Side-chain swaps in a minibinder for GTP cyclohydrolase

The target is GTP cyclohydrolase from Pseudomonadota.

Target sequence: MSKTLYLVDLSYIRPLSDVDMYRDQHIEFLNEFYGQGNFICSGPKSPRTGGVILAQAPSKEALLKILEKDPFHQEKIAQYQITEFTPAMFSDSFKNVMA

Starting binder sequence: MSLVERLAEEIGRETRALIRKEVKKVLAENPGKSPAELRALVREVVRRILRLAFRARDEIREARGQGDEELERLFSREMRPVRRERERLLKAVR

Predicted structure:
Amino acid sequence: MSKTLYLVDLSYIRPLSDVDMYRDQHIEFLNEFYGQGNFICSGPKSPRTGGVILAQAPSKEALLKILEKDPFHQEKIAQYQITEFTPAMFSDSFKNVMA
Amino acid sequence: MSLVERLAEEIGRETRALIRKEVKKVLAENPGKSPAELRALVREVVRRILRLAFRARDEIREARGQGDEELERLFSREMRPVRRERERLLKAVR
């Protein structure tokens, strides 16, 4: 059975001061979905123009419902671009992080 | 200090004061709510107040027609105490 992953690319559309005002709440959102197994890793881009989330979900629709709970989405801090892919190759250490 | 610096300081001060006032009101108006419900109400009222602060900053930017980096830096500086106050108030909900 192939496993589907999603690369969620967040691009900030507000000044960084606005981003920083909601950063802790965004982290709380991330931690909830790390705890549920949906998020594998995430972090800010360099330069700090946005962030990336590597995610798994039963479908793209399910992922979109999760992302609607992100304060960055709710306050229009960031725009999201989602790339769906099926990993063909990965390191040995990575094979245990896919659900 | 410059005019933009005074305006940023005024926005930060007024935002913090309004947050304290409106959070006190929300807590007083909802005595039967659970801590989780109260935190959600506090988050919502603070969100609305923060939108006012952002709008005020945006109006300054429009009026100036320039200098976004200076305004952003000053606003970010003055909003740090606001962020800390929000966290303090949320932690105080039991």
């Amino acid at each position: 059975m192939s496993k589907t992953l999603y690369l969620v690319d967040l691009s900030y559309i507000r000044p960084l001061s606005d981003v920083d005002m909601y950063r802790d709440q965004h982290i709380e959102f991330l931690n909830e979905f790390y705890g549920q197994g949906n998020f594998i890793c995430s972090g800010p881009k360099s330069p700090r123009t946005g962030g990336v989330i590597l995610a798994q979900a039963p479908s793209k629709e399910a992922l979109l419902k999760i992302l609607e709970k992100d304060p960055f989405h709710q306050e229009k801090i960031a725009q999201y671009q989602i790339t769906e892919f099926t990993p063909a190759m990965f390191s040995d250490s990575f094979k245990n992080v896919m659900a | 200090m410059s005019l933009v610096e005074r305006l940023a300081e005024e926005i930060g001060r007024e935002t913090r004061a309004l947050i304290r006032k409106e959070v006190k009101k929300v807590l007083a108006e909802n005595p039967g709510k659970s801590p989780a419900e109260l935190r959600a109400l506090v988050r919502e009222v603070v969100r609305r107040i923060l939108r006012l602060a952002f709008r005020a900053r945006d109006e300054i930017r429009e009026a100036r027609g320039q200098g976004d980096e200076e305004l952003e830096r000053l606003f970010s500086r003055e909003m740090r105490p606001v962020r800390r106050e929000r966290e303090r108030l949320l932690k105080a909900v039991r």

Every structure and binding outcome described here is a computational prediction, not a measurement.

1. Q: What does F54Y do in the binder's second helix? A: It is predicted to diminish binding. F54 rests against target D18, M21 and Y22, and with tyrosine the binder can no longer be placed reliably. The added hydroxyl may be too bulky or too polar for this spot. The starting design remains the reference, the best so far, on which each candidate is built.

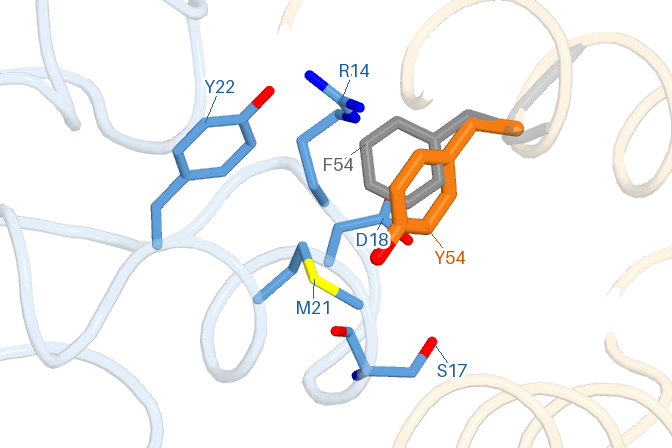
F54Y overlaid on the reference pose near target R14, S17, D18, M21 and Y22, with the old side chain gray, the new one orange and target residues blue. The close-ups each come from a single predicted structure, whose polar contacts are dashed; the description keeps to bonds found in a majority of the models.

2. Q: How does L50K fare, one helical turn away? A: It underperforms in silico and is dropped. Binder L50 lies against target M21 and Y22. The candidate yields no dependable binding geometry, plausibly because lysine brings a charge into a hydrophobic contact.

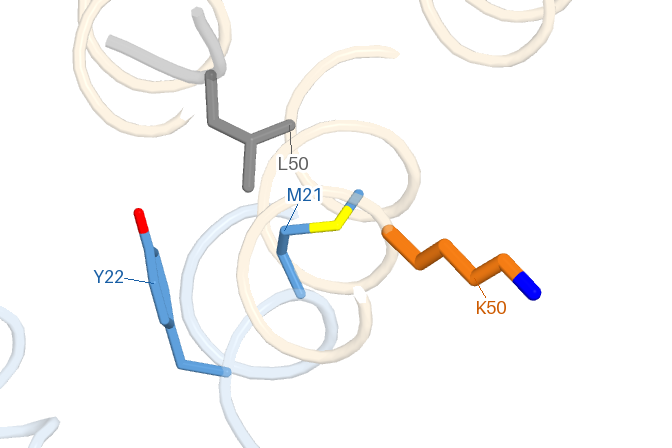
L50K overlaid on the reference pose, with target M21 and Y22.

3. Q: What about R47Y, also in helix 2? A: The candidate is predicted to bind worse and is set aside. Binder R47 leans on target Y22 and forms a salt bridge with target E75. Tyrosine cannot supply that charge pairing, a likely cost, though the new complex is too uncertain to interpret.

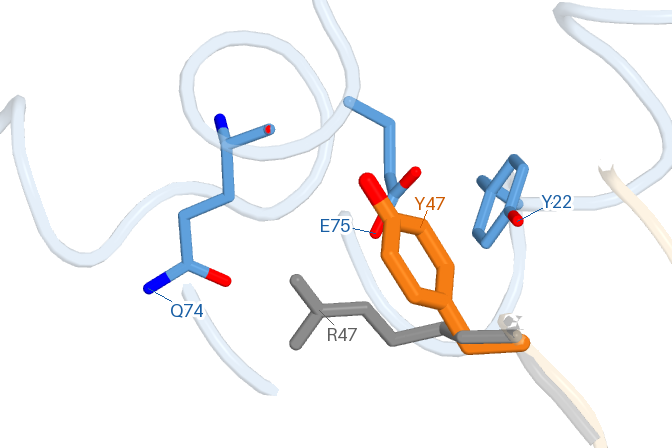
R47Y overlaid on the reference pose, with target Y22, Q74 and E75.

4. Q: What happens with S76R in helix 3? A: Predicted binding is reduced, so serine stays. Binder S76 only grazes target S17, yet with arginine no trustworthy pose emerges. There may be too little room for a long, charged side chain.

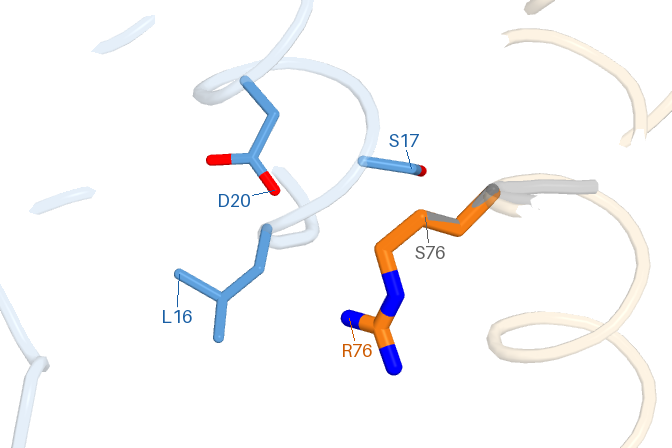
S76R beside target L16, S17 and D20.

5. Q: How does R57K in helix 2 compare? A: Predicted binding is essentially unchanged, and the reference stands. Lysine keeps the salt bridge to target D18 and adds a hydrogen bond to target S17. The binder shifts, pairing its D58 with target R14 but losing the contact between its L50 and target M21, among other changes. Gains and losses appear to cancel.

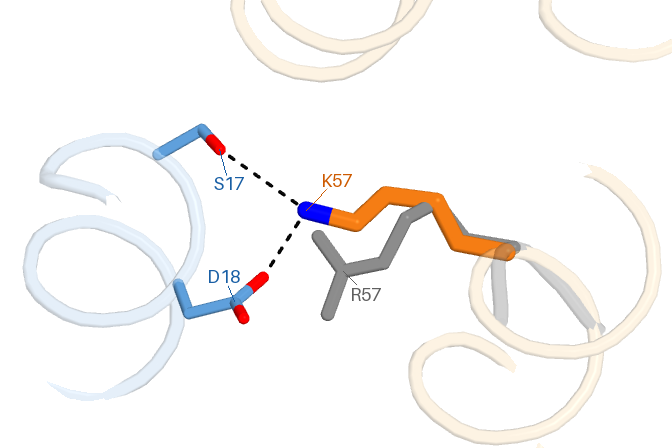
R57K near target S17 and D18, with the old binder overlaid on the new pose.

6. Q: What comes of R43N in helix 2? A: It is predicted to boost binding, and this candidate becomes the reference. Arginine's salt bridge with target E28 gives way to a hydrogen bond from asparagine, which also rests on target Q25. Binder R39 now makes a salt bridge with E28, while binder V82 and R86 gain contact with target M21 and Q25, respectively. The shorter amide may let its neighbors approach while still serving as a partner for the carboxylate.

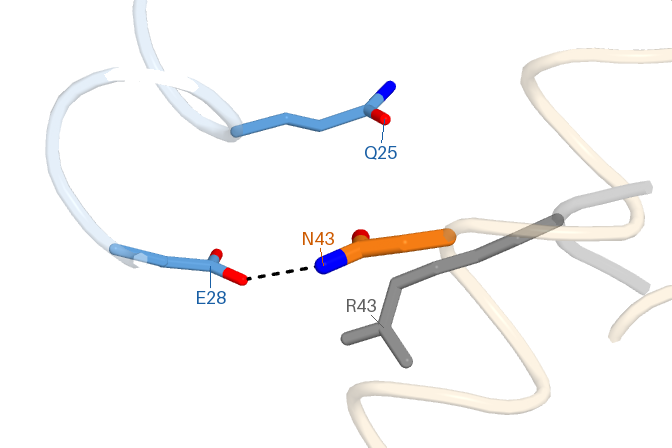
R43N beside target Q25 and E28.

7. Q: With N43 in the binder, what does F54E do? A: It is inferior by the score and is not kept. Glutamate still touches target M21 and Y22, and gains a salt bridge to target R14 and a hydrogen bond to Y22. However, it puts a negative charge next to target D18. That repulsion, with the cost of stripping water from a carboxylate, probably outweighs the new bonds.

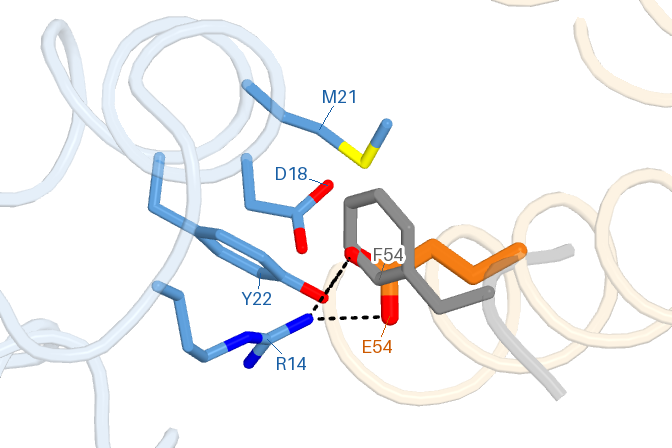
F54E among target R14, D18, M21 and Y22.

8. Q: What is the effect of V46Q in helix 2? A: The candidate is about level by the score, so valine stays. Both side chains merely brush target Q25, and the new amide finds no evident partner on the target.

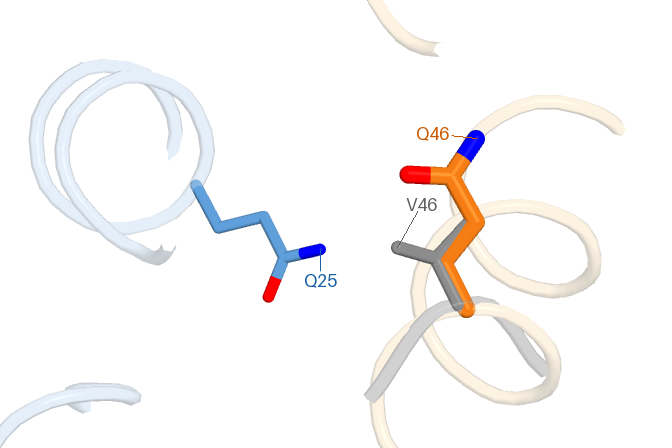
V46Q beside target Q25.

9. Q: How does E72W in helix 3 turn out? A: It is predicted to bind worse and is discarded. Glutamate skims target P15 and S17, whereas tryptophan settles against P15. Farther along the helix, binder R86 trades a salt bridge with target E28 for a hydrogen bond to the backbone of target M21. That trade may cost more than the ring contributes.

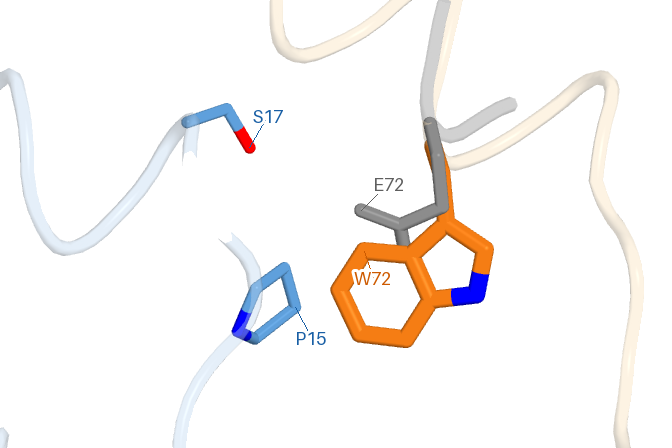
E72W beside target P15 and S17.

10. Q: What follows from L90K, near the end of helix 3? A: Predicted binding is reduced, and leucine is retained. Leucine hardly reaches target E28, and lysine makes no lasting target contact despite its complementary charge. The binder shifts and gains some packing elsewhere, but its N43 loses target Q25 and E28, and its R47 comes off target Y22. The harm thus seems indirect.

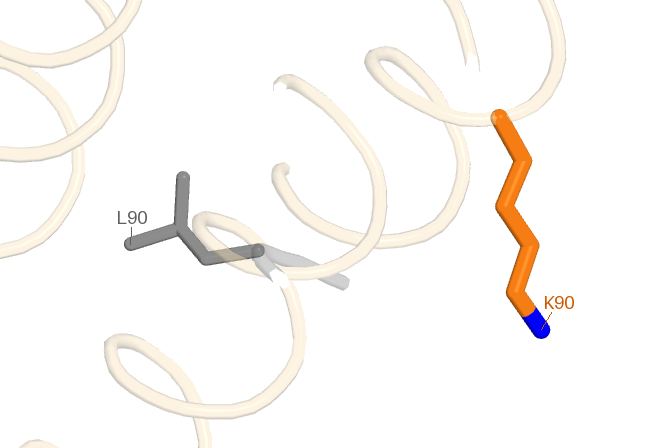
L90K, with the old binder overlaid on the new pose and no target residue close enough to draw.

11. Q: How does F54I fare in helix 2? A: It outperforms the reference in silico and takes its place, giving R43N/F54I. Isoleucine keeps the contacts with target D18, M21 and Y22. The backbone at binder R47 and R51 now hydrogen-bonds to target Y22, and R47 also meets target Q74, though a few other contacts lapse. Taken with the tyrosine and glutamate results, this suggests that a compact, nonpolar side chain helps the helix seat against Y22.

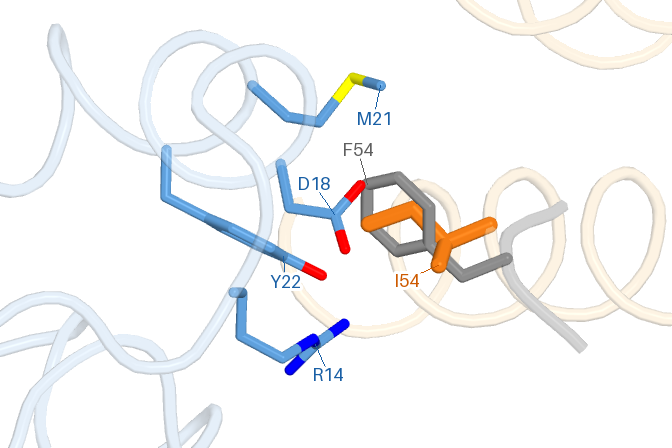
F54I among target R14, D18, M21 and Y22.

12. Q: What does R83Y do in helix 3? A: It is predicted to diminish binding and is not carried forward. Arginine forms a salt bridge with target D24 while lying near the like charge of target R23. Tyrosine instead contacts target M21 and hydrogen-bonds to the backbone of target D20 and M21. Binder I54 loses touch with target D18, so the large ring may disturb the fit nearby.

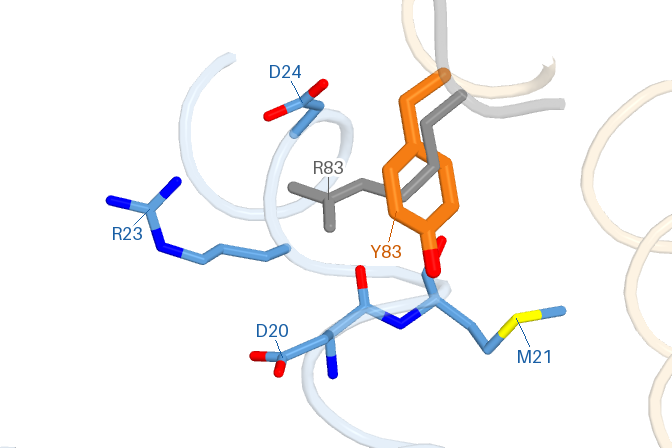
R83Y beside target D20, M21, R23 and D24.

13. Q: What about N43V in helix 2? A: The candidate is predicted to bind far worse, so asparagine stays. Valine cannot replace the hydrogen bond to target E28 and holds no stable contact with the target. The backbone hydrogen bonds from binder R47 and R51 to target Y22 also vanish, suggesting that N43 helps position this whole stretch of helix.

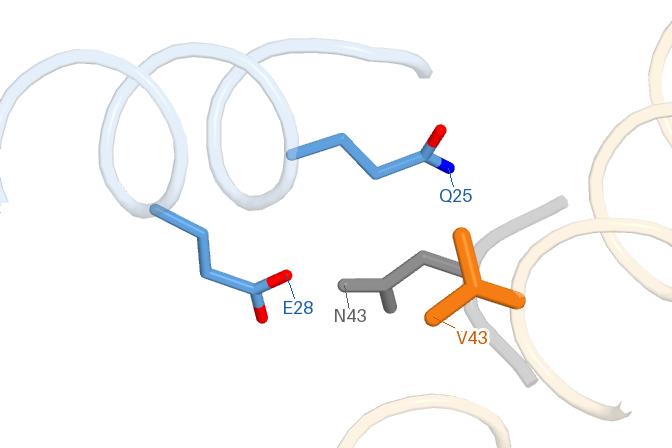
N43V beside target Q25 and E28.

14. Q: How does R86Y in helix 3 compare? A: It underperforms in silico, leaving the reference as it is. Tyrosine keeps the contact with target Q25 and adds one with target D24, but gives up arginine's salt bridge to target E28. The extra packing apparently does not repay the lost charge pair.

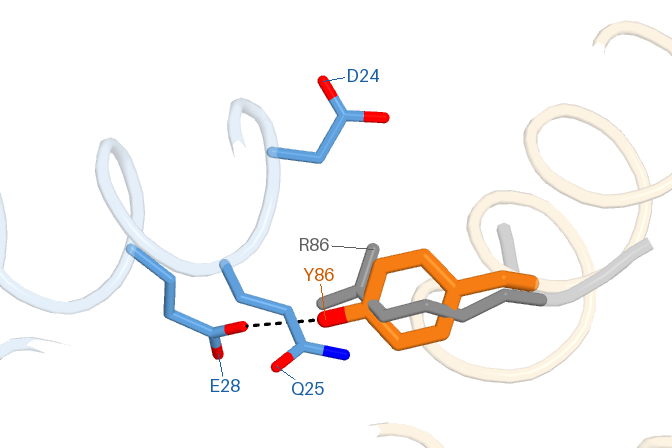
R86Y beside target D24, Q25 and E28.

15. Q: What happens with R83L in helix 3? A: Predicted binding is improved, and the swap joins the reference. Leucine gives up the salt bridge to target D24, removes the like charge near target R23 and nestles against target M21. Tyrosine also removes the charge and reaches M21, so leucine's advantage probably lies in its smaller, wholly nonpolar shape, which leaves the other contacts intact.

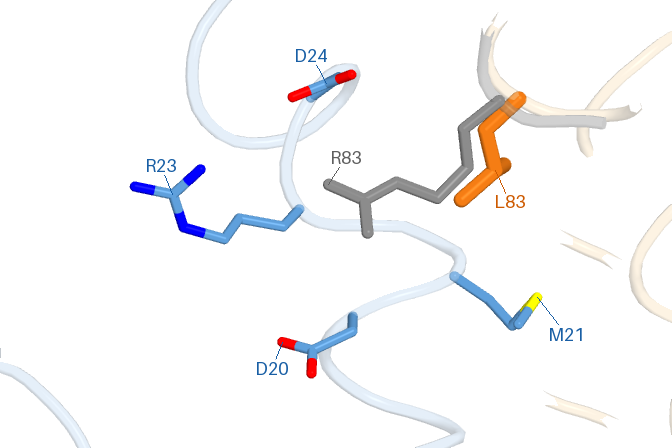
R83L beside target D20, M21, R23 and D24.

16. Q: What comes of F75I in helix 3? A: It is far inferior by the score and is rejected. Binder F75 presses against target M21, which the shorter isoleucine scarcely reaches. A new salt bridge between binder D58 and target R14 does not compensate. The same exchange that helps at binder position 54 hurts here, presumably because this site needs the ring's reach.

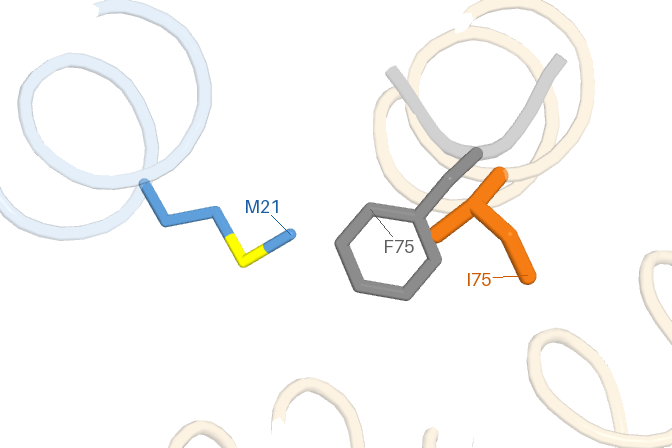
F75I beside target M21.

The best design overall is R43N/F54I/R83L, which has a confidently modelled interface and is predicted to bind far better than the start.

Final binder sequence: MSLVERLAEEIGRETRALIRKEVKKVLAENPGKSPAELRALVNEVVRRILRLAIRARDEIREARGQGDEELERLFSREMRPVLRERERLLKAVR

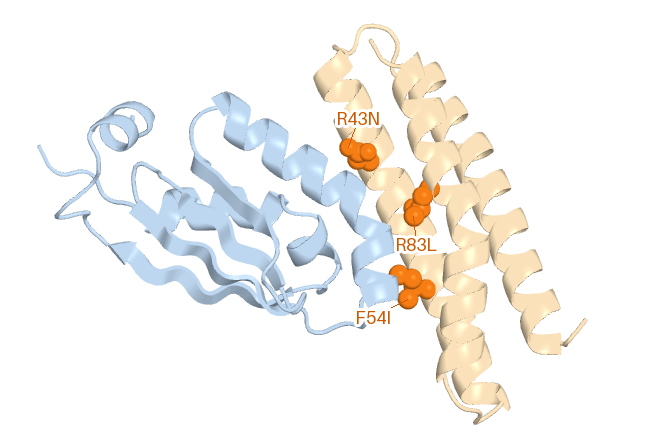
The whole final complex, with the target pale blue, the binder pale orange and the side chains that differ from the start as orange spheres.

The predictions favor a binder that covers target M21 and Y22 with nonpolar side chains of well-matched size. Binder L50 and I54 touch both, while F75, M79 and L83 gather around M21. Among the residues tried, compact aliphatic ones do best at 54 and 83, and the aromatic ring does best at 75.

Around this core, the predictions favor partners for the target's acidic residues. Target E28 takes a hydrogen bond from binder N43 and salt bridges from binder R39 and R86. Binder R47 and R51 pair with target E75, and their backbone bonds to target Y22. Arginine or lysine at binder position 57 pairs with target D18.

They disfavor charge at binder positions 50 and 54, tyrosine at 47, 54, 83 or 86, and especially valine at 43 or isoleucine at 75. Tryptophan at 72, arginine at 76 and lysine at 90 also reduce predicted binding, so even positions that only graze the target call for care.